The target is gas vesicle protein F (gvpF) from Haloferax mediterranei.

Target sequence: MSDNLYTYGVIEQEDIELEIDGVAGAERVYTVDYRTLSAVVSDIDTTDPERTDEDVQVHNTVLQHVLEYDGGRTVVPMSFGMAFKNGRTLKGVMRGARRALRSALNDIEGTVELGVKIITSSEGGVSHDAIRADIGDRLSELSINETENDLFSDRLVVNKSYLVARDRRDDFDAAIDTIEEEYGDELTVQYTGPWAPYNFVDIHIGADQQRGR

Starting antibody Fv, numbered sequentially along each chain: VH: EVQLVESGGGLVKPGGSLRLSCAASGFTFSKYAMSWVRQTPEKRLEWVAYISSGGSYTYFPDSVQGRFTISRDNAKNSLYLQMNSLRAEDTAVYYCARHTYYDFWSDHRAFDVWGQGTTVTVSS VL: DIVMTQTPLSLSVTPGQPASISCKSSQRLYHNYGENYLNWYLQKPGQSPQLLIYYVSKRFSGVPDRFSGSGSGTDFTLKISRVEAEDVGVYYCMQGTHRPYTFGGGTKVEIK

The two are predicted to dock like this:
């Protein structure tokens, strides 16, 4: 029987145990405490889990569930594949990264990430710049921060991730609804989330911090 | 058959200009974003220019920003790279590269078709 | 700019033996929900680069299953389970997560 732990993310210290699907066929997601922090984990038979599309999706589904479960909480997400030999090794990594994890939790406290892609019915031109400016101003006013992703088509006029306070989420939802109503058939909106704020945390738990894997 | 064929390379002195062309065939050119990628004599690969499928959006890394421009003519299935103020470090084989098809539902950031390349030599 | 560091710079491999190439990024390649736009290209002697692996581990059409990609975060690996003569050339990783897209320095694979 293996003591290995697959880690999904870090939260403020809280006891959680969920009977949901986890990475590598795990059926349970729970927490391991280190002082004021908890790591969200599953049991796993290896420290080098295979990266498959299915398990990447499971990893993200677990994070989304924890983000929203029982009133929601702040979640610092980990990259896929963070597995440790045992609880002692995991706590050792958390100890070494304690300041960075605390800083990340503070930076994203009470927030979620929302994704917005907007495709217009027409190609290029001044109307696209006007649409981009109008929508950008309206959504930026409702967010704490944003990141811009690549535009690969002239019809894709917005491709952004937004960091949004939970108490402004209804306002952001309403803004999206209003934009869809005002523009009608002129655009299609893909609105996704809520997600743990992947694009708004900078956690350096890299190869030289993953001792004992 | 899907093909990209570059032309317009040659020998040019520092400070000079060249215009590269890329002829596309075997696919609907106007549906794909395109790039230019160069390979230096040391065999390093560098992304140097990007243009969206309709031509409205372009991107250049800092090393060529302000000196290179990219354009396309979808009616002629052609891609162009105008290179001005050329420097010795611009010496390379220049490839025309097609991005994997991007749409609202898929986003594969890779180059799935490359031309044979055209050589640019910047030398006194 | 994200620096992509490949090791080793060259490999000499006996036919039928495995090969492994490492690619390390200067920062994480994480984009939306664990997506990693990490690609591998092979440039055979006298040819243009050709797409081998995209999205860390997805084989491009026509690529034999002896090629596999793996990795996450900053550390990525291309493996060839049994090297064949047609596998000689220079292998490049590329990240497409952050602009500008950047390539590794290349790994030359030769047959002993």
């Amino acid at each position: 029987m293996s003591d290995n732990l697959y880690t999904y993310g870090v939260i403020e210290q809280e006891d959680i145990e969920l009977e949901i699907d986890g990475v590598a066929g795990a059926e349970r997601v729970y927490t391991v405490d280190y002082r004021t922090l908890s790591a969200v984990v599953s049991d796993i038979d290896t420290t080098d889990p295979e990266r498959t599309d299915e398990d990447v999706q499971v990893h993200n589904t677990v994070l989304q569930h924890v983000l929203e479960y029982d009133g929601g909480r702040t979640v610092v997400p980990m990259s896929f594949g963070m597995a440790f030999k045992n609880g002692r090794t995991l706590k050792g990594v958390m100890r070494g990264a304690r300041r960075a994890l605390r800083s990340a939790l503070n930076d994203i406290e009470g927030t979620v990430e929302l994704g917005v892609k907007i495709i217009t019915s027409s190609e290029g031109g001044v109307s696209h710049d006007a649409i981009r400016a109008d929508i950008g101003d309206r959504l930026s006013e409702l967010s704490i921060n944003e990141t811009e992703n690549d535009l690969f088509s002239d019809r894709l006029v917005v491709n952004k991730s937004y960091l949004v306070a939970r108490d402004r989420r209804d306002d952001f939802d309403a803004a999206i609804d209003t934009i869809e109503e005002e523009y009608g058939d002129e655009l299609t909106v893909q609105y996704t989330g809520p997600w743990a704020p992947y694009n708004f945390v900078d956690i350096h738990i890299g190869a030289d911090q993953q001792r004992g894997r | 058959e899907v093909q990209l064929v570059e032309s317009g390379g040659g020998l040019v002195k520092p400070g000079g200009s060249l215009r590269l062309s890329c002829a596309a065939s075997g696919f609907t050119f106007s549906k794909y974003a395109m790039s230019w990628v160069r390979q230096t004599p040391e065999k390093r690969l560098e992304w140097v220019a990007y243009i969206s499928s309709g031509g409205s959006y372009t991107y250049f890394p800092d090393s060529v920003q302000g000196r290179f421009t990219i354009s396309r003519d979808n009616a002629k299935n052609s891609l162009y790279l105008q290179m001005n103020s050329l420097r010795a470090e611009d010496t390379a084989v220049y490839y025309c590269a097609r991005h994997t098809y991007y749409d609202f539902w898929s986003d594969h950031r890779a180059f799935d078709v490359w031309g044979q390349g055209t050589t640019v030599t910047v030398s006194s | 700019d994200i620096v992509m560091t490949q090791t080793p710079l060259s490999l000499s491999v006996t036919p039928g033996q495995p090969a492994s190439i490492s690619c390390k990024s200067s920062q994480r390649l994480y984009h939306n929900y664990g997506e990693n736009y990490l690609n591998w290209y092979l440039q055979k002697p006298g040819q243009s680069p050709q797409l081998l692996i995209y999205y860390v581990s997805k084989r491009f059409s026509g690529v034999p299953d002896r090629f596999s990609g793996s990795g996450s975060g900053t550390d990525f690996t291309l493996k060839i389970s049994r090297v064949e003569a047609e596998d000689v050339g220079v292998y490049y990783c590329m990240q497409g997560t952050h602009r500008p897209y950047t390539f590794g320095g290349g790994t030359k694979v030769e047959i002993k």

Every structure and binding outcome here is computed, and none has been measured.

Problem: What do heavy Y57M in CDR-H2 and light R28L in CDR-L1 do to the starting design?

Solution: The candidate ranks just as poorly as the start, which remains the baseline. Neither design settles into a reliable position on the target, so there are no contacts by which to judge the two aliphatic side chains.

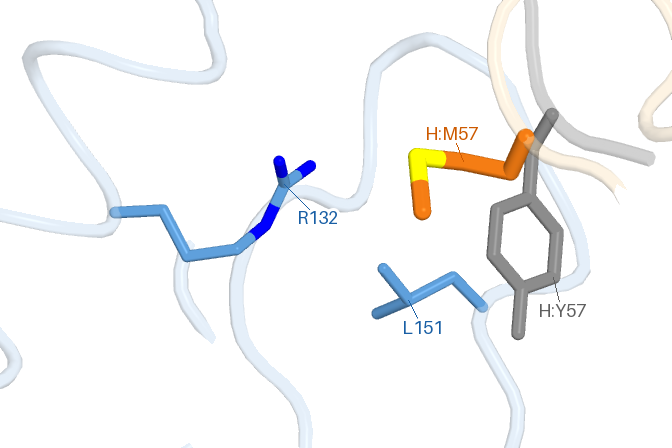
Heavy Y57M, with the old side chain in gray, the new one in orange, and target R132 and L151 in blue. These views use one predicted model apiece and draw its polar contacts as dashes; some don't hold up in repeat predictions, and the text doesn't count them.

Problem: What about heavy Y50T in CDR-H2 together with light F60A in CDR-L2?

Solution: Predicted binding is far stronger, and this pair becomes the baseline. The antibody now has a defined placement, with heavy T50 grazing target F152 and light A60 making no lasting contact. A smaller side chain at heavy 50 may leave room for the target's phenyl ring, though this candidate cannot separate the two substitutions.

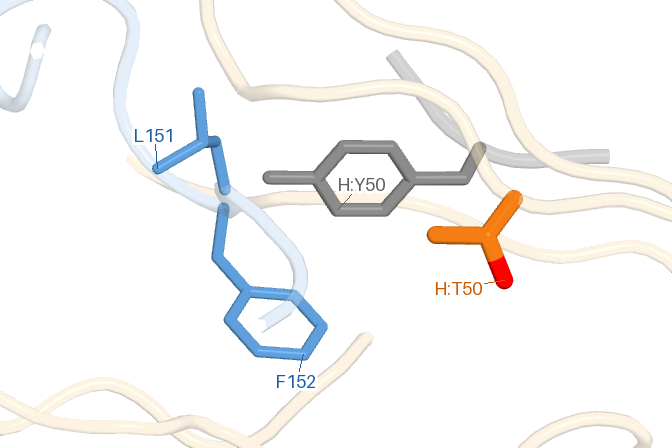
Heavy Y50T beside target L151 and F152.

Problem: Does heavy S35H in CDR-H1 change anything?

Solution: It ranks about the same, so the baseline stays. Serine has no stable partner on the target, and the larger histidine only just reaches target F152. Elsewhere, heavy Y57 and Y102 gain packing against target S153 while heavy W105 lets go of target K117, changes that may cancel.

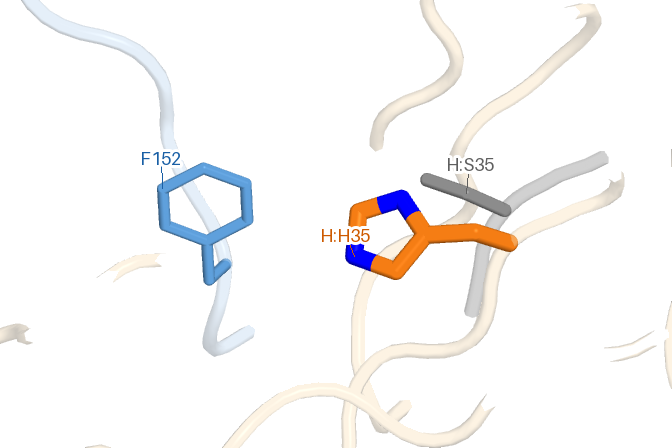
Heavy S35H next to target F152.

Problem: How does light G34N in CDR-L1 fare?

Solution: Predicted binding is essentially unchanged, and glycine stays. Asparagine keeps the backbone hydrogen bond to target R51, adds bonds to target H59, N60 and the F80 backbone, and rests against target S79 and F80. Polar groups must shed water to form such bonds, which may be why the richer contacts bring no advantage.

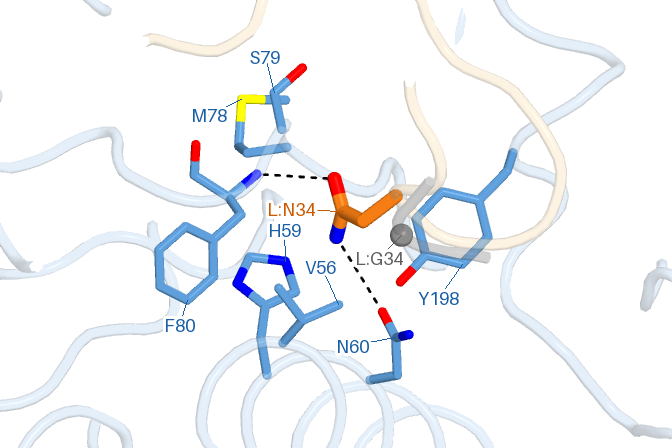
Light G34N among target H59, N60, S79 and F80.

Problem: What follows from heavy S106K in CDR-H3 plus light N36D in CDR-L1?

Solution: The pair ranks level with the baseline and is not adopted. Light 36 goes from brushing target R51 to forming a salt bridge with it, while heavy 106 trades a faint contact with target F152 for one with target K117. The aspartate's charge suits arginine, but light Y33 loses its hydrogen bond to target E113, a possible offset.

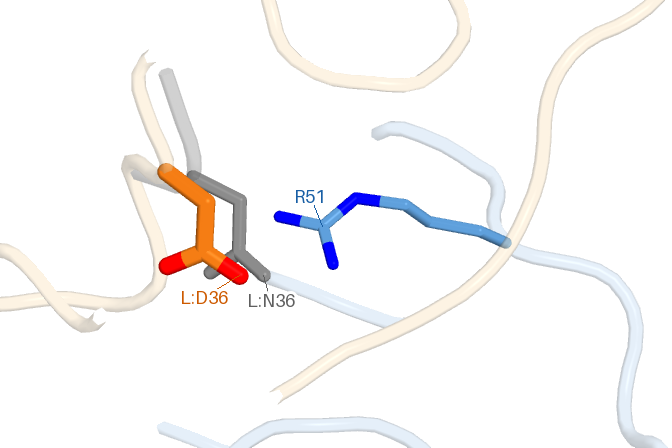
Light N36D with target R51.

Problem: What if light N32Q in CDR-L1 is combined with the reversion light A60F?

Solution: Predicted binding holds steady, and the baseline is kept. Asparagine skims target N149 and N199, and the longer glutamine extends toward target E113, K117 and W195 without engaging firmly. Light 60 has no persistent contact as either residue. Since its phenylalanine returns without evident cost, heavy Y50T is the likelier source of the earlier jump.

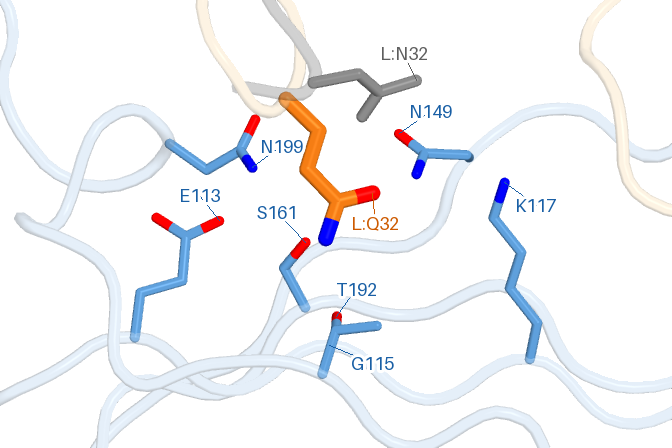
Light N32Q amid target E113, K117, N149 and N199.

Problem: Where do two aromatics, heavy G54Y in CDR-H2 and light R28F in CDR-L1, leave the design?

Solution: It ranks slightly better and becomes the baseline. Heavy Y54 retains glycine's backbone hydrogen bond to target D154 and adds packing against target E123 and D154. Light F28 leans on target S79, where arginine has only glancing contacts. Heavy R109 also gains a salt bridge to target D150, so the small gain has several possible sources.

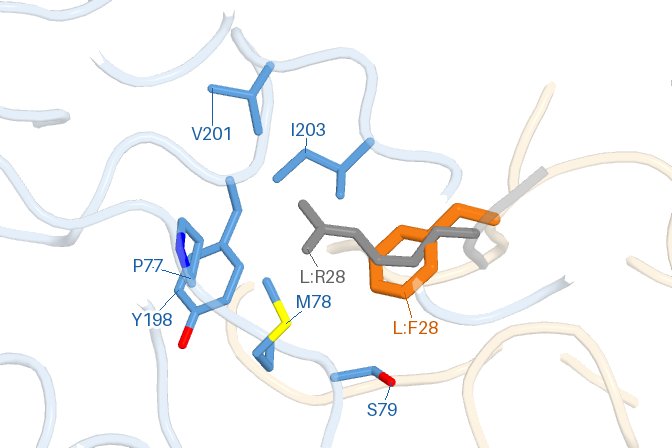
Light R28F near target S79, Y198, V201 and I203.

Problem: What happens with heavy T50W, S52N and S53R in CDR-H2, light Y30N in CDR-L1 and light Y101R in CDR-L3?

Solution: Predicted binding is far weaker, and the candidate is dropped. It has no dependable placement. In the baseline, heavy T50 and S52 press against target F152, heavy S52 and S53 hydrogen-bond to target D154, light Y30 lies against target S79 and Y198, and light Y101 bonds to target D150. Larger CDR-H2 residues plausibly crowd the target's F152 loop, but no single substitution can be blamed.

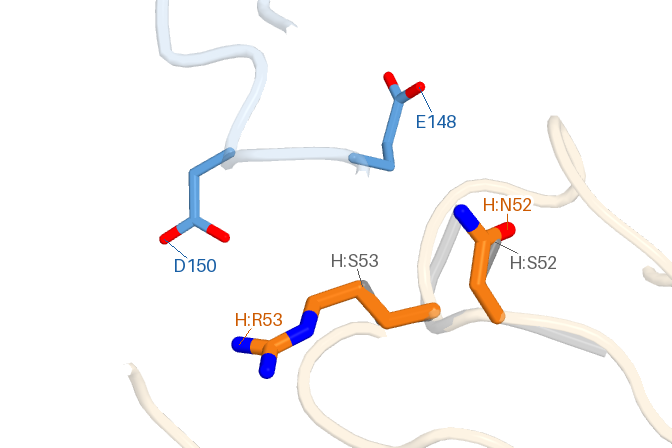
Heavy S53R and S52N with target E148 and D150, the old binder overlaid on the new pose.

Problem: What comes of combining heavy S35H, heavy S106K and light N36D with the reversions heavy Y54G and light F28R?

Solution: Slightly stronger predicted binding makes this the baseline. Light D36 forms its salt bridge with target R51, and light R28 exchanges packing on target S79 for hydrogen bonds to the backbone of target Y198 and V201. Heavy G54 keeps the backbone bond to target D154, heavy H35 grazes target F152, and heavy K106 has no regular partner. Substitutions that were neutral earlier may add up here, though none is isolated.

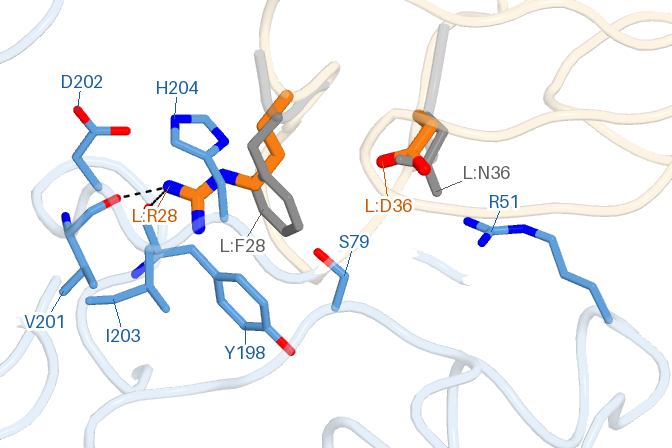
Light F28R and N36D with target R51, S79, Y198 and V201.

Problem: How does the design respond to heavy W105N in CDR-H3?

Solution: Its rank hardly moves, and tryptophan stays. The indole sits against target Q190, whereas asparagine only skims target K117 and Q190. Either that packing contributes little, or shifts elsewhere compensate, such as a new hydrogen bond from light Y33 to target W195.

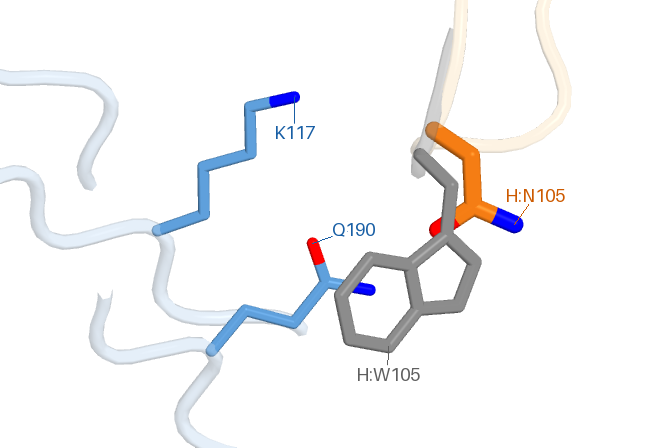
Heavy W105N beside target K117 and Q190.

Problem: What is the effect of light N32S and G34N, both in CDR-L1?

Solution: Predicted binding is about the same, so neither is carried forward. Light S32 replaces loose contacts with a hydrogen bond to target N199, and light N34 adds bonds to target H59, N60 and Y198 that glycine lacks. Light R28 loses its bond to the target Y198 backbone. Again, extra polar contacts do not lift the rank.

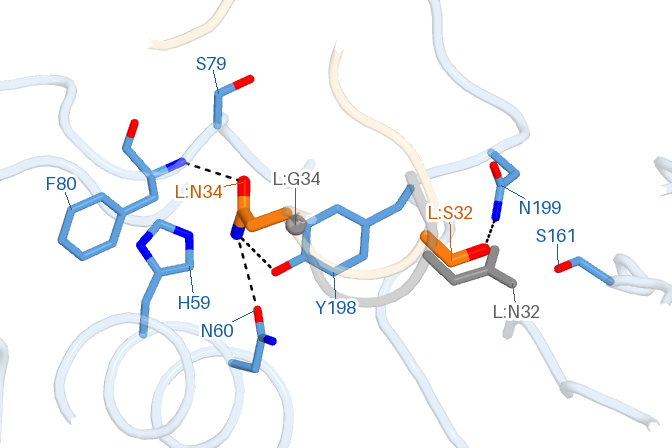
Light G34N and N32S with target H59, N60, Y198 and N199.

Problem: What about light G34N alongside the reversions heavy K106S and light D36N?

Solution: This candidate ranks slightly worse and is set aside. Light N34 makes its familiar hydrogen bonds, and heavy 106 stays unengaged, but the salt bridge from light 36 to target R51 fades to a faint touch. Because light G34N appears neutral elsewhere, the lost charge pair is the likeliest cause, although heavy K106S cannot be excluded.

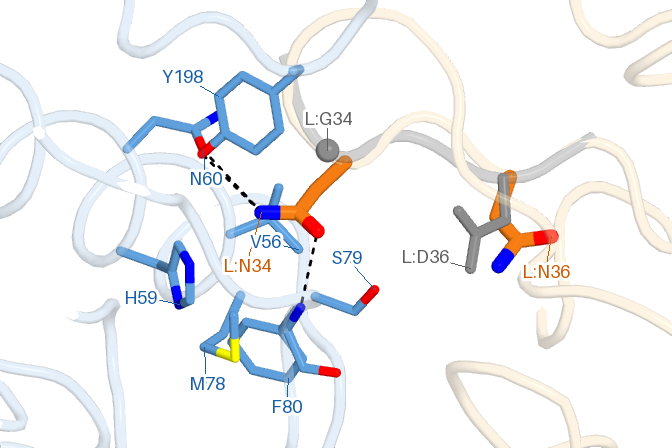
Light G34N and D36N, shown with target H59, N60, F80 and Y198.

Problem: How does light G34N do when paired with light V56G in CDR-L2?

Solution: There is no appreciable change in predicted binding, and the baseline stands. Light N34 adds packing against target V56 and a hydrogen bond to target N60. Removing the valine side chain from light 56 ends its contact with target R51, which seems dispensable in this combination.

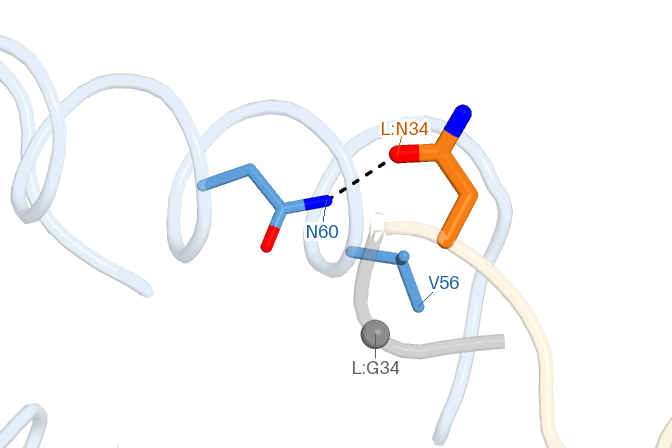
Light G34N with target V56 and N60, the old binder overlaid on the new pose.

Problem: What does light Y30I in CDR-L1 do?

Solution: It ranks on a par with the baseline, which keeps its tyrosine. Both side chains lie against target Y198, and isoleucine also meets target S79. Hydrophobic bulk seems sufficient here, with or without an aromatic ring.

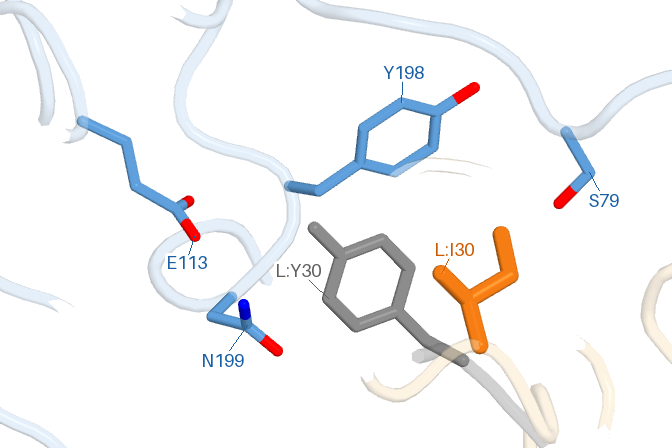
Light Y30I near target S79, E113, Y198 and N199.

The best design overall carries heavy S35H, Y50T and S106K with light N36D and F60A. It ranks far better than the start and has a confidently predicted interface.

Final sequence: VH: EVQLVESGGGLVKPGGSLRLSCAASGFTFSKYAMHWVRQTPEKRLEWVATISSGGSYTYFPDSVQGRFTISRDNAKNSLYLQMNSLRAEDTAVYYCARHTYYDFWKDHRAFDVWGQGTTVTVSS VL: DIVMTQTPLSLSVTPGQPASISCKSSQRLYHNYGEDYLNWYLQKPGQSPQLLIYYVSKRASGVPDRFSGSGSGTDFTLKISRVEAEDVGVYYCMQGTHRPYTFGGGTKVEIK

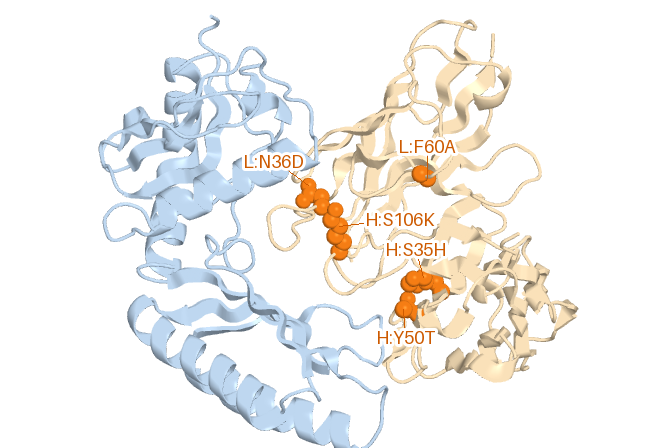
The final complex, with the target in pale blue, the binder in pale orange, and side chains that differ from the start as orange spheres.

The predictions favor a binder that wraps the target loop from D150 to L156. Target F152 nestles among heavy A33, T50, S52, H99, D107 and R109, while the serines and glycines of heavy 52 to 56 hydrogen-bond to target D154 and the F152 backbone. Aromatic heavy Y57, Y102 and F104 cover the neighboring surface. Target D150 pairs with positive charges at heavy R109 and light R99, and with the hydroxyl of light Y101.

On the light chain's side, the models appear to prefer an acid at light 36 facing target R51, and they place light K58 opposite target D53. A hydrophobic side chain at light 30 suits target Y198. Extra hydrogen bonds from light 32 and 34 bring no predicted gain. The main thing to avoid appears to be bulk near target F152: heavy 50 is threonine in every reliably placed design, while those with tyrosine or tryptophan there rank poorly, and enlarging heavy 52 and 53 is also suspect, though never tested alone.